The target is a YCII-related domain-containing protein: MDARQQLYLAVFVGSKDSAPMKAWLALSEDERRARERDGMAAWHAWVDRHREAIVELGGPLGKTKRIDTRGVADTANALGAFTIVRAASHDAAAALFEGHPHFTLFPGEAVEVMPILPVPGM

The starting binder is a nanobody, numbered sequentially along its chain: QLQLQESGPGLVKPSETLSLTCTVSGGSVSDSRFLWGWIRQPPGKGLEWIGHIDHSGNTFYNPSLENRVTISVDTSKNQFSLKLSSVTAADTAVYYCARMYKRTLDNPFGFFYYRGQGTLVTVSS

In silico complex, binder last:
């Protein structure tokens, strides 16, 4: 695929011990369910609004294995999910995620957006 | 290899019940990792989430529709279904079934889904 529009990796960042997660866990069951309904509706609307920019909807990330010179181990990180988008610039890619329900309705911390650089010689 | 296939009548009369079935292949409706849901898109409008059901039969509905919606699962046929009662012309839409990742202690972040191809349901006399 030609990257004539630049491709960007968006990572949905969050940690289970963050202030947003603490606030979320303090909600009553009814309040949490209401927030989940609103958040899911908002997330569907976000995907529909930006469908032409979304190259890969992506998905949630599961448990983490770390591989280094000591071998394989279980570990944790703050990478909760990902999406790949195309945009005319880094600023334009970031703007797609302003107000995203990940951090406005769900207890996510942020979305981090970075360009996917071309592989030399491709 | 997951396939979701919507089926049911394409035409429903006003005041009657819209009934759709989603047949799942390449996966199981009993899989505890997933929620099984319905989404619709009225002509010229955005997607509207209808609701979903988990592996234990717990349902979660869009508040705007919850008085008219029933979602159920049939594990023996590997299917889940939608009933929307008392329909009007406003319920004309393309209806999609979807497999959604359940938010869990392992991953409480994000909301993602795989949807079927959709089926048009027209509410008309």
């Amino acid at each position: 695929m030609d990257a004539r529009q630049q491709l960007y990796l968006a990572v949905f960042v969050g940690s289970k011990d963050s202030a947003p997660m603490k606030a979320w866990l303090a909600l009553s069951e009814d309040e949490r369910r209401a927030r989940e309904r609103d958040g899911m509706a908002a997330w569907h609307a976000w995907v529909d609004r930006h469908r032409e920019a979304i190259v890969e909807l992506g998905g949630p990330l599961g448990k983490t294995k770390r591989i280094d010179t000591r071998g394989v181990a279980d570990t944790a990180n703050a990478l909760g999910a990902f999406t790949i988008v195309r945009a005319a610039s880094h600023d334009a890619a970031a703007a797609l995620f302003e107000g995203h329900p990940h951090f406005t309705l769900f207890p996510g911390e942020a979305v981090e957006v970075m360009p996917i650089l071309p592989v030399p010689g491709m | 290899q997951l396939q979701l296939q919507e089926s049911g009548p394409g035409l429903v009369k006003p005041s009657e019940t819209l009934s759709l079935t989603c047949t799942v292949s390449g996966g199981s409706v009993s899989d505890s990792r997933f929620l099984w849901g319905w989404i619709r898109q009225p002509p010229g409008k955005g997607l509207e989430w209808i609701g979903h059901i988990d592996h234990s039969g717990n349902t979660f509905y869009n508040p705007s529709l919850e008085n008219r919606v029933t979602i159920s699962v049939d594990t023996s046929k590997n299917q889940f279904s939608l009933k929307l009662s008392s329909v009007t012309a406003a319920d004309t839409a393309v209806y999609y079934c979807a497999r959604m990742y359940k938010r869990t202690l392992d991953n409480p972040f994000g909301f993602f889904y795989y949807r079927g191809q959709g089926t048009l349901v027209t509410v008309s006399s």

All structures and outcomes described here are a model's predictions and have not been verified by experiment.

Problem: The binder's Phe60, in CDR2, makes no steady contact with the target. Suppose F60R were present. Would the mutant be a poorer binder than its parent, the best design so far?

Solution: No, it is predicted to be about as good. Arg60 finds no lasting partner either, and the parent stays.

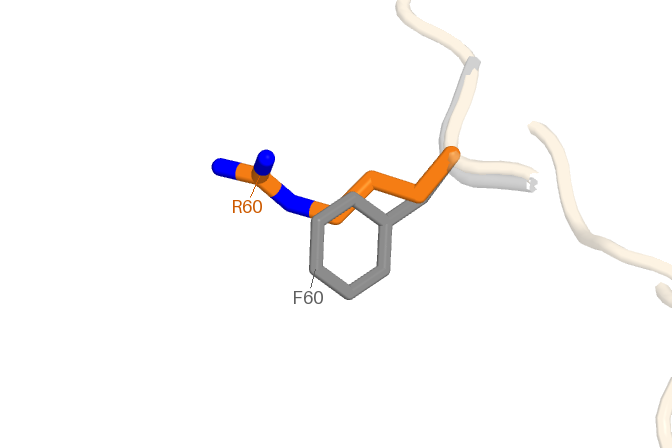
F60R, with the old binder laid onto the new pose, the old side chain gray and the new one orange; target residues, blue in close-ups, are too distant to be drawn here. The close-ups each come from a single predicted structure, whose polar contacts are dashed; only those that persist from model to model count as bonds in the text.

Problem: Leu105, in CDR3, hydrogen-bonds through its backbone to the target's Lys16. Assume L105G were introduced. Is binding predicted to drop?

Solution: Yes, it is, and leucine stays. The model cannot place this mutant with confidence. Glycine may make the loop too flexible to hold its shape.

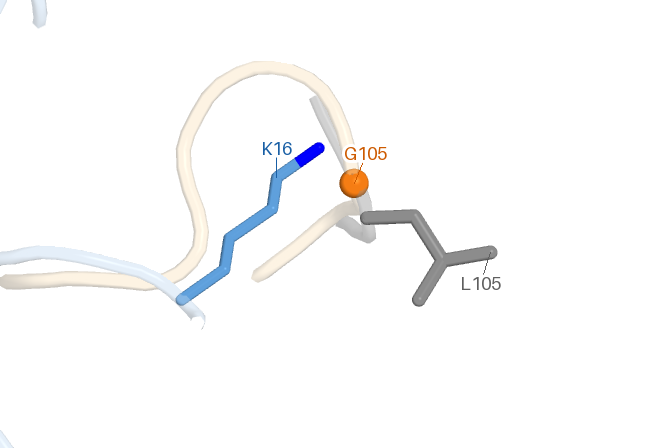
L105G, with the target's Lys16.

Problem: Tyr113, in CDR3, lies against the target's His44 and hydrogen-bonds to it. Would Y113P disrupt binding?

Solution: No, it greatly enhances predicted binding, and this mutant becomes the parent. Pro113 sits against Trp43, His44 and Val47 on a target helix. The binder's Leu47, Phe112 and Tyr114 also gain contacts with the target's Ala45, Phe82 and Leu57, respectively. Proline's compact ring probably fits this largely nonpolar patch while stiffening the loop.

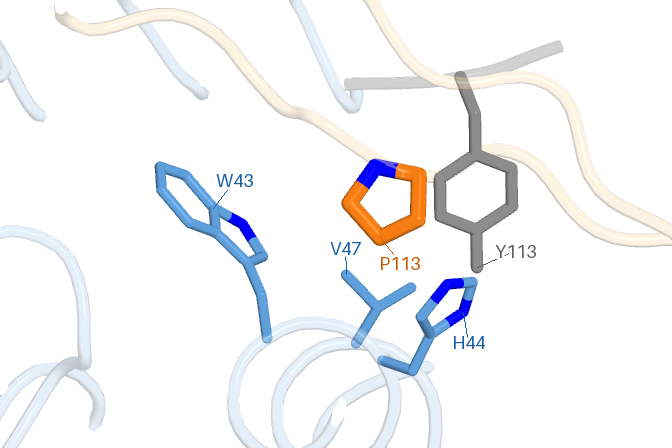
Y113P, with the target's Trp43, His44 and Val47.

Problem: Asp106, in CDR3, only grazes the target's Lys16 and Lys63. What is the binding outcome of D106E?

Solution: Predicted binding is essentially unchanged, so the parent stays. Glu106 just brushes Lys16, and the binder's Phe112 loses touch with the target's Phe82. Keeping the charge at a loosely engaged position probably changes little.

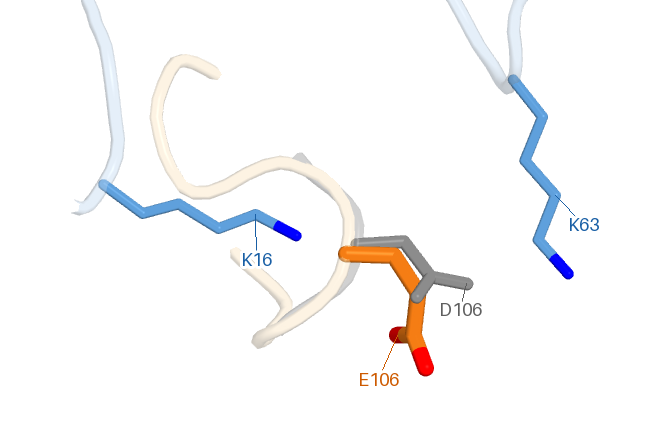
D106E, with the target's Lys16 and Lys63.

Problem: Phe112, in CDR3, nestles among the target's Phe12, Trp43, Leu57, Gly58, Gly59, Pro60, Ala81 and Phe82. If you ordered the F112D mutant, should you expect better or worse binding than the parent's?

Solution: Far worse, by prediction, and phenylalanine stays. No reliable bound arrangement emerges. Aspartate likely leaves this hydrophobic pocket unfilled and brings a charge that is costly to bury.

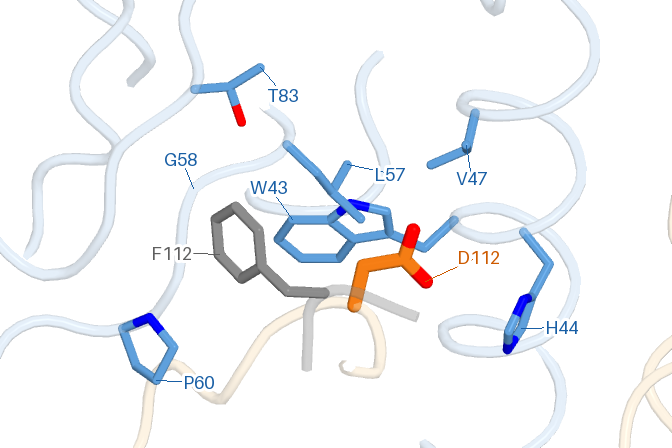
F112D, with target residues including Trp43, Leu57, Gly58 and Pro60.

Problem: In the parent carrying Y113P, Phe60 still has no steady target contact. Suppose F60R were present now. Would this be a poorer binder?

Solution: No, it is predicted to be a better one, and it becomes the parent. Arg60 forms a salt bridge with the target's Glu36. This seems to outweigh both the nearby positive charge of the target's Arg33 and a lost contact between the binder's Tyr114 and the target's Leu57. The same substitution is neutral in the starting binder, so Pro113 may seat the nanobody where arginine can reach a partner.

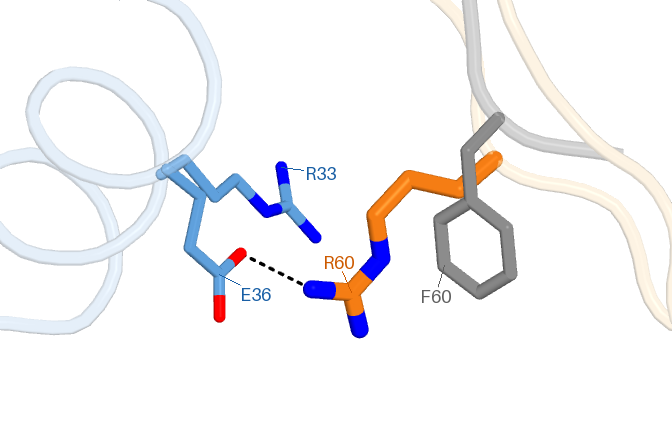
F60R, with the target's Arg33 and Glu36.

Problem: Tyr101, in CDR3, rests against Pro60 in a target loop. Assume Y101D were introduced. Is binding predicted to drop?

Solution: Yes, steeply, and tyrosine stays. Asp101 still touches Pro60. Despite some new contacts elsewhere, the binder's Asn107 loses its hydrogen bonds to the target backbone, and its Phe111 leaves the target's Trp43. A small charged group is probably a poor replacement for an aromatic face against proline.

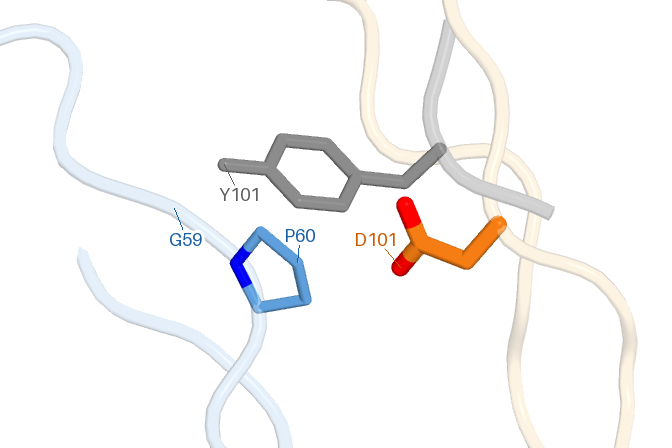
Y101D, with the target's Gly59 and Pro60.

Problem: Met100, in CDR3, makes only glancing contact with the target's Met40 and His44. Would M100Y disrupt binding?

Solution: No, modelled binding is greatly enhanced, and this mutant becomes the parent. Tyr100 presses against both residues and hydrogen-bonds to His44, apparently spanning adjacent turns of the helix. The binder's Trp49, His52 and Arg60 gain contacts with the target's Glu36. In exchange, Leu105 loses its hydrogen bond to the target's Lys16, and Phe109 leaves the target's Ser15 and Met21.

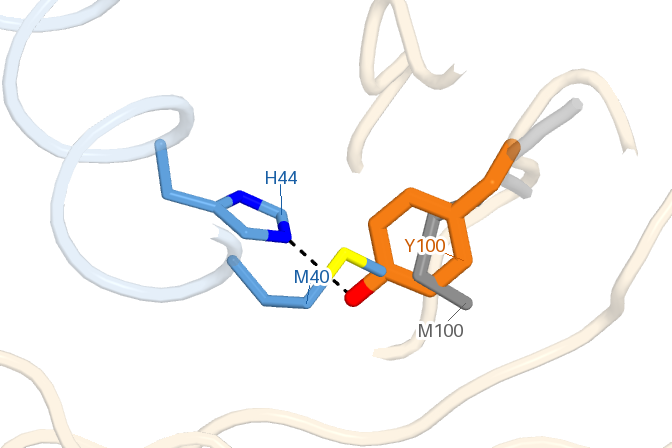
M100Y, with the target's Met40 and His44.

Problem: The parent's Tyr100 now engages the target's Met40 and His44. How would you characterise the outcome of Y100T?

Solution: Predicted binding is severely impaired, so tyrosine stays. Thr100 has no stable target contact, probably because it is too short to reach the helix. Leu105 and Phe109 regain their earlier contacts, but the binder's Trp49 and His52 let go of the target's Glu36.

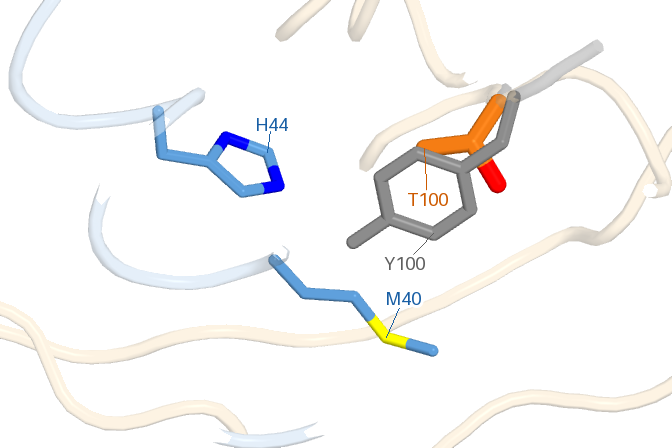
Y100T, with the target's Met40 and His44.

Problem: Tyr61, in CDR2, makes a backbone hydrogen bond to the target's Arg33. You are considering ordering the Y61F mutant. Does it bind better or worse than the parent?

Solution: Neither; it is predicted to be about the same, and the parent stays. Phe61 keeps the bond, which does not involve the missing hydroxyl.

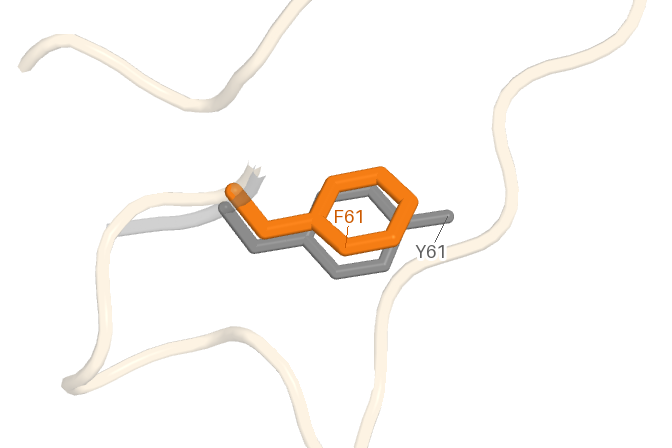
Y61F, with no target residue close enough to be drawn.

Problem: Tyr101 now lies against both Gly59 and Pro60 of the target. Suppose Y101T were present. Would this be a poorer binder?

Solution: Yes, a far poorer one in the model, and the parent stays. Thr101 touches only Pro60, and among other shifts the binder's His52 loses its hydrogen bond to the target's Glu36. Since neutral threonine suffers as aspartate does, loss of the ring is the likely common cause.

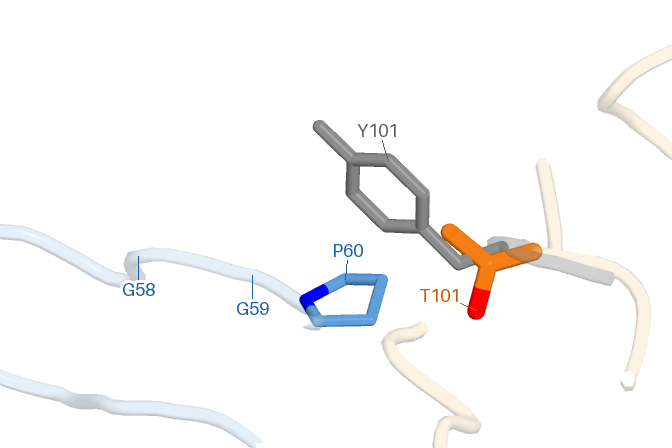
Y101T, with the target's Gly58, Gly59 and Pro60.

Problem: Tyr100 covers the target's Met40 and hydrogen-bonds to its His44. Assume Y100I were introduced. Is binding predicted to drop?

Solution: Yes, sharply, so tyrosine is kept. Ile100 makes no lasting target contact. The target's Glu36 gains a salt bridge with the binder's Arg103 but loses Trp49 and His52, and Arg60 loses a salt bridge to the target's Glu29. Hydrophobicity alone seems insufficient: methionine, threonine and isoleucine all lack tyrosine's hydroxyl-tipped ring.

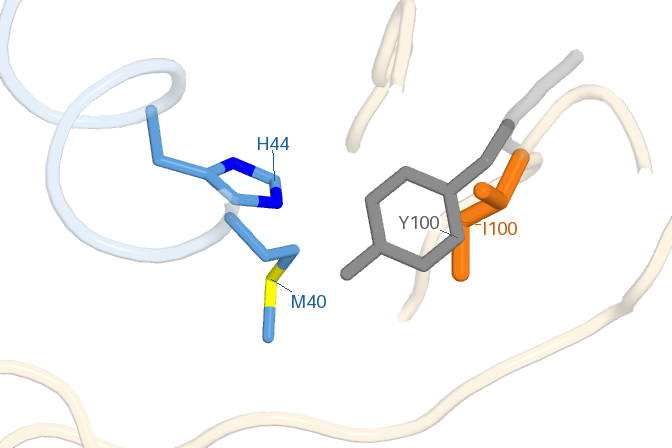
Y100I, with the target's Met40 and His44.

Problem: Pro113 fits against the target's Trp43, His44 and Val47. Would P113L disrupt binding?

Solution: Yes, predicted binding is badly disrupted, and proline stays. Leu113 keeps only His44, and among other changes the binder's Trp49, His52 and Arg60 lose contacts with the target's Glu36. Both leucine and tyrosine trail proline, suggesting that its compact shape or constrained backbone is what matters.

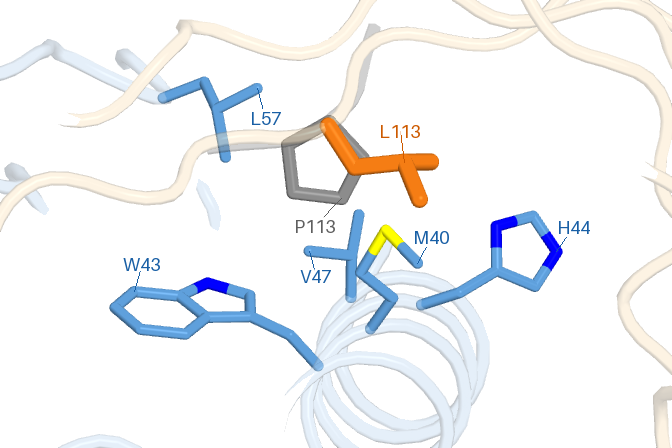
P113L, with target residues including Trp43, His44 and Val47.

Problem: Asn107, in CDR3, hydrogen-bonds to the backbone of the target's Leu61 and Gly80. What is the binding outcome of N107T?

Solution: Computed binding is about unchanged, and the parent stays. Thr107 loses those bonds and forms no steady contact in their place. The contacts do not explain why this costs so little.

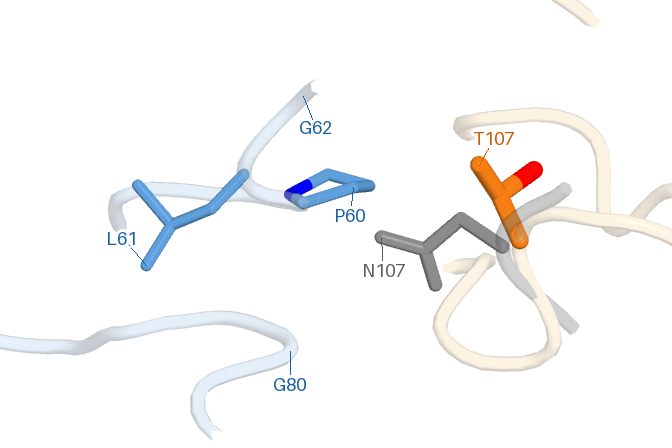
N107T, with the target's Pro60, Leu61, Gly62 and Gly80.

Problem: N107I replaces the same hydrogen-bonding asparagine with a nonpolar side chain. If you ordered this mutant, should you expect better or worse binding?

Solution: Neither; the prediction is about level, so asparagine stays. Ile107 leans on the target's Pro60, while the binder's Pro108 leaves the target's Met21. Together with the threonine mutant, this suggests that asparagine's hydrogen bonds are dispensable.

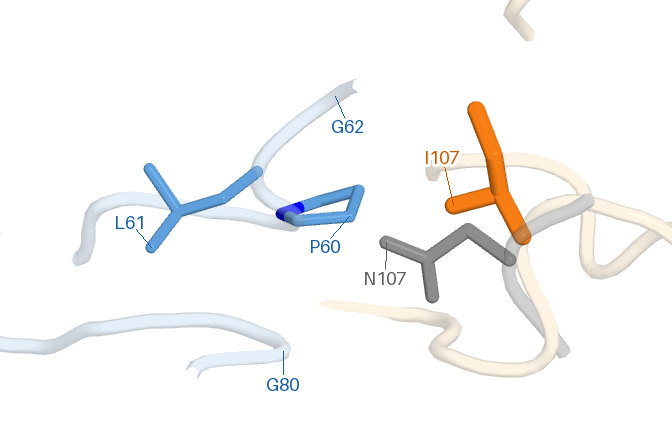
N107I, with the target's Pro60, Leu61, Gly62 and Gly80.

Problem: In this parent, Leu105 only skims the target's Lys16. Suppose L105R were present. Would this be a poorer binder?

Solution: No, it is expected to be about as good, and the parent stays. Arg105 touches Lys16 just as lightly. This fits the idea that glycine's penalty here comes from flexibility, although that mutant has a different parent.

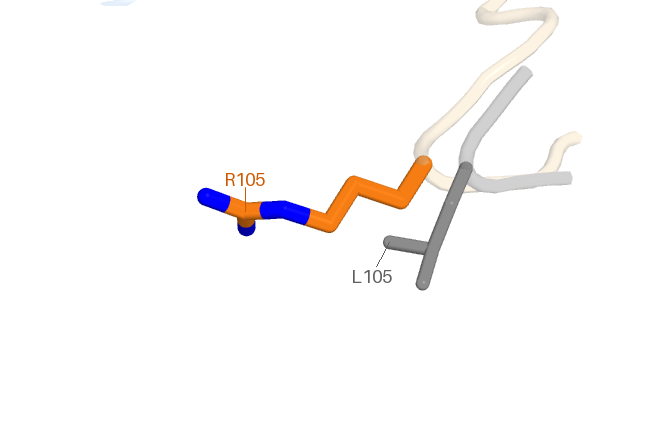
L105R, with no target residue close enough to be drawn.

The best design overall carries F60R/M100Y/Y113P, has a confidently modelled interface and is predicted to bind far better than the starting binder: QLQLQESGPGLVKPSETLSLTCTVSGGSVSDSRFLWGWIRQPPGKGLEWIGHIDHSGNTRYNPSLENRVTISVDTSKNQFSLKLSSVTAADTAVYYCARYYKRTLDNPFGFFPYRGQGTLVTVSS

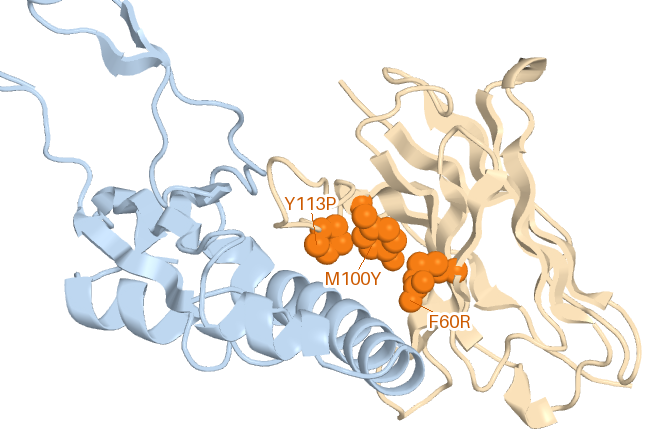
The whole final complex, with the target pale blue, the binder pale orange and the side chains that differ from the start as orange spheres.

The predictions favor a binder whose CDR3 grips both the target helix bearing Met40, Trp43, His44 and Val47 and the target loop around Pro60. That calls for tyrosine at binder position 100 to reach the helix, tyrosine's broad ring at 101 against the loop, phenylalanine at 112 in the hydrophobic pocket, and a compact, rigid proline at 113. With that proline in place, arginine at 60 adds to predicted binding, probably by pairing with the target's Glu36 and, in the final design, Glu29.

The model tolerates the substitutions tried at binder positions 61, 106 and 107, as well as arginine at 105, but none brings a gain. It disfavors glycine at 105, smaller nonaromatic side chains at 100 or 101, aspartate at 112, and the bulkier leucine or tyrosine at 113.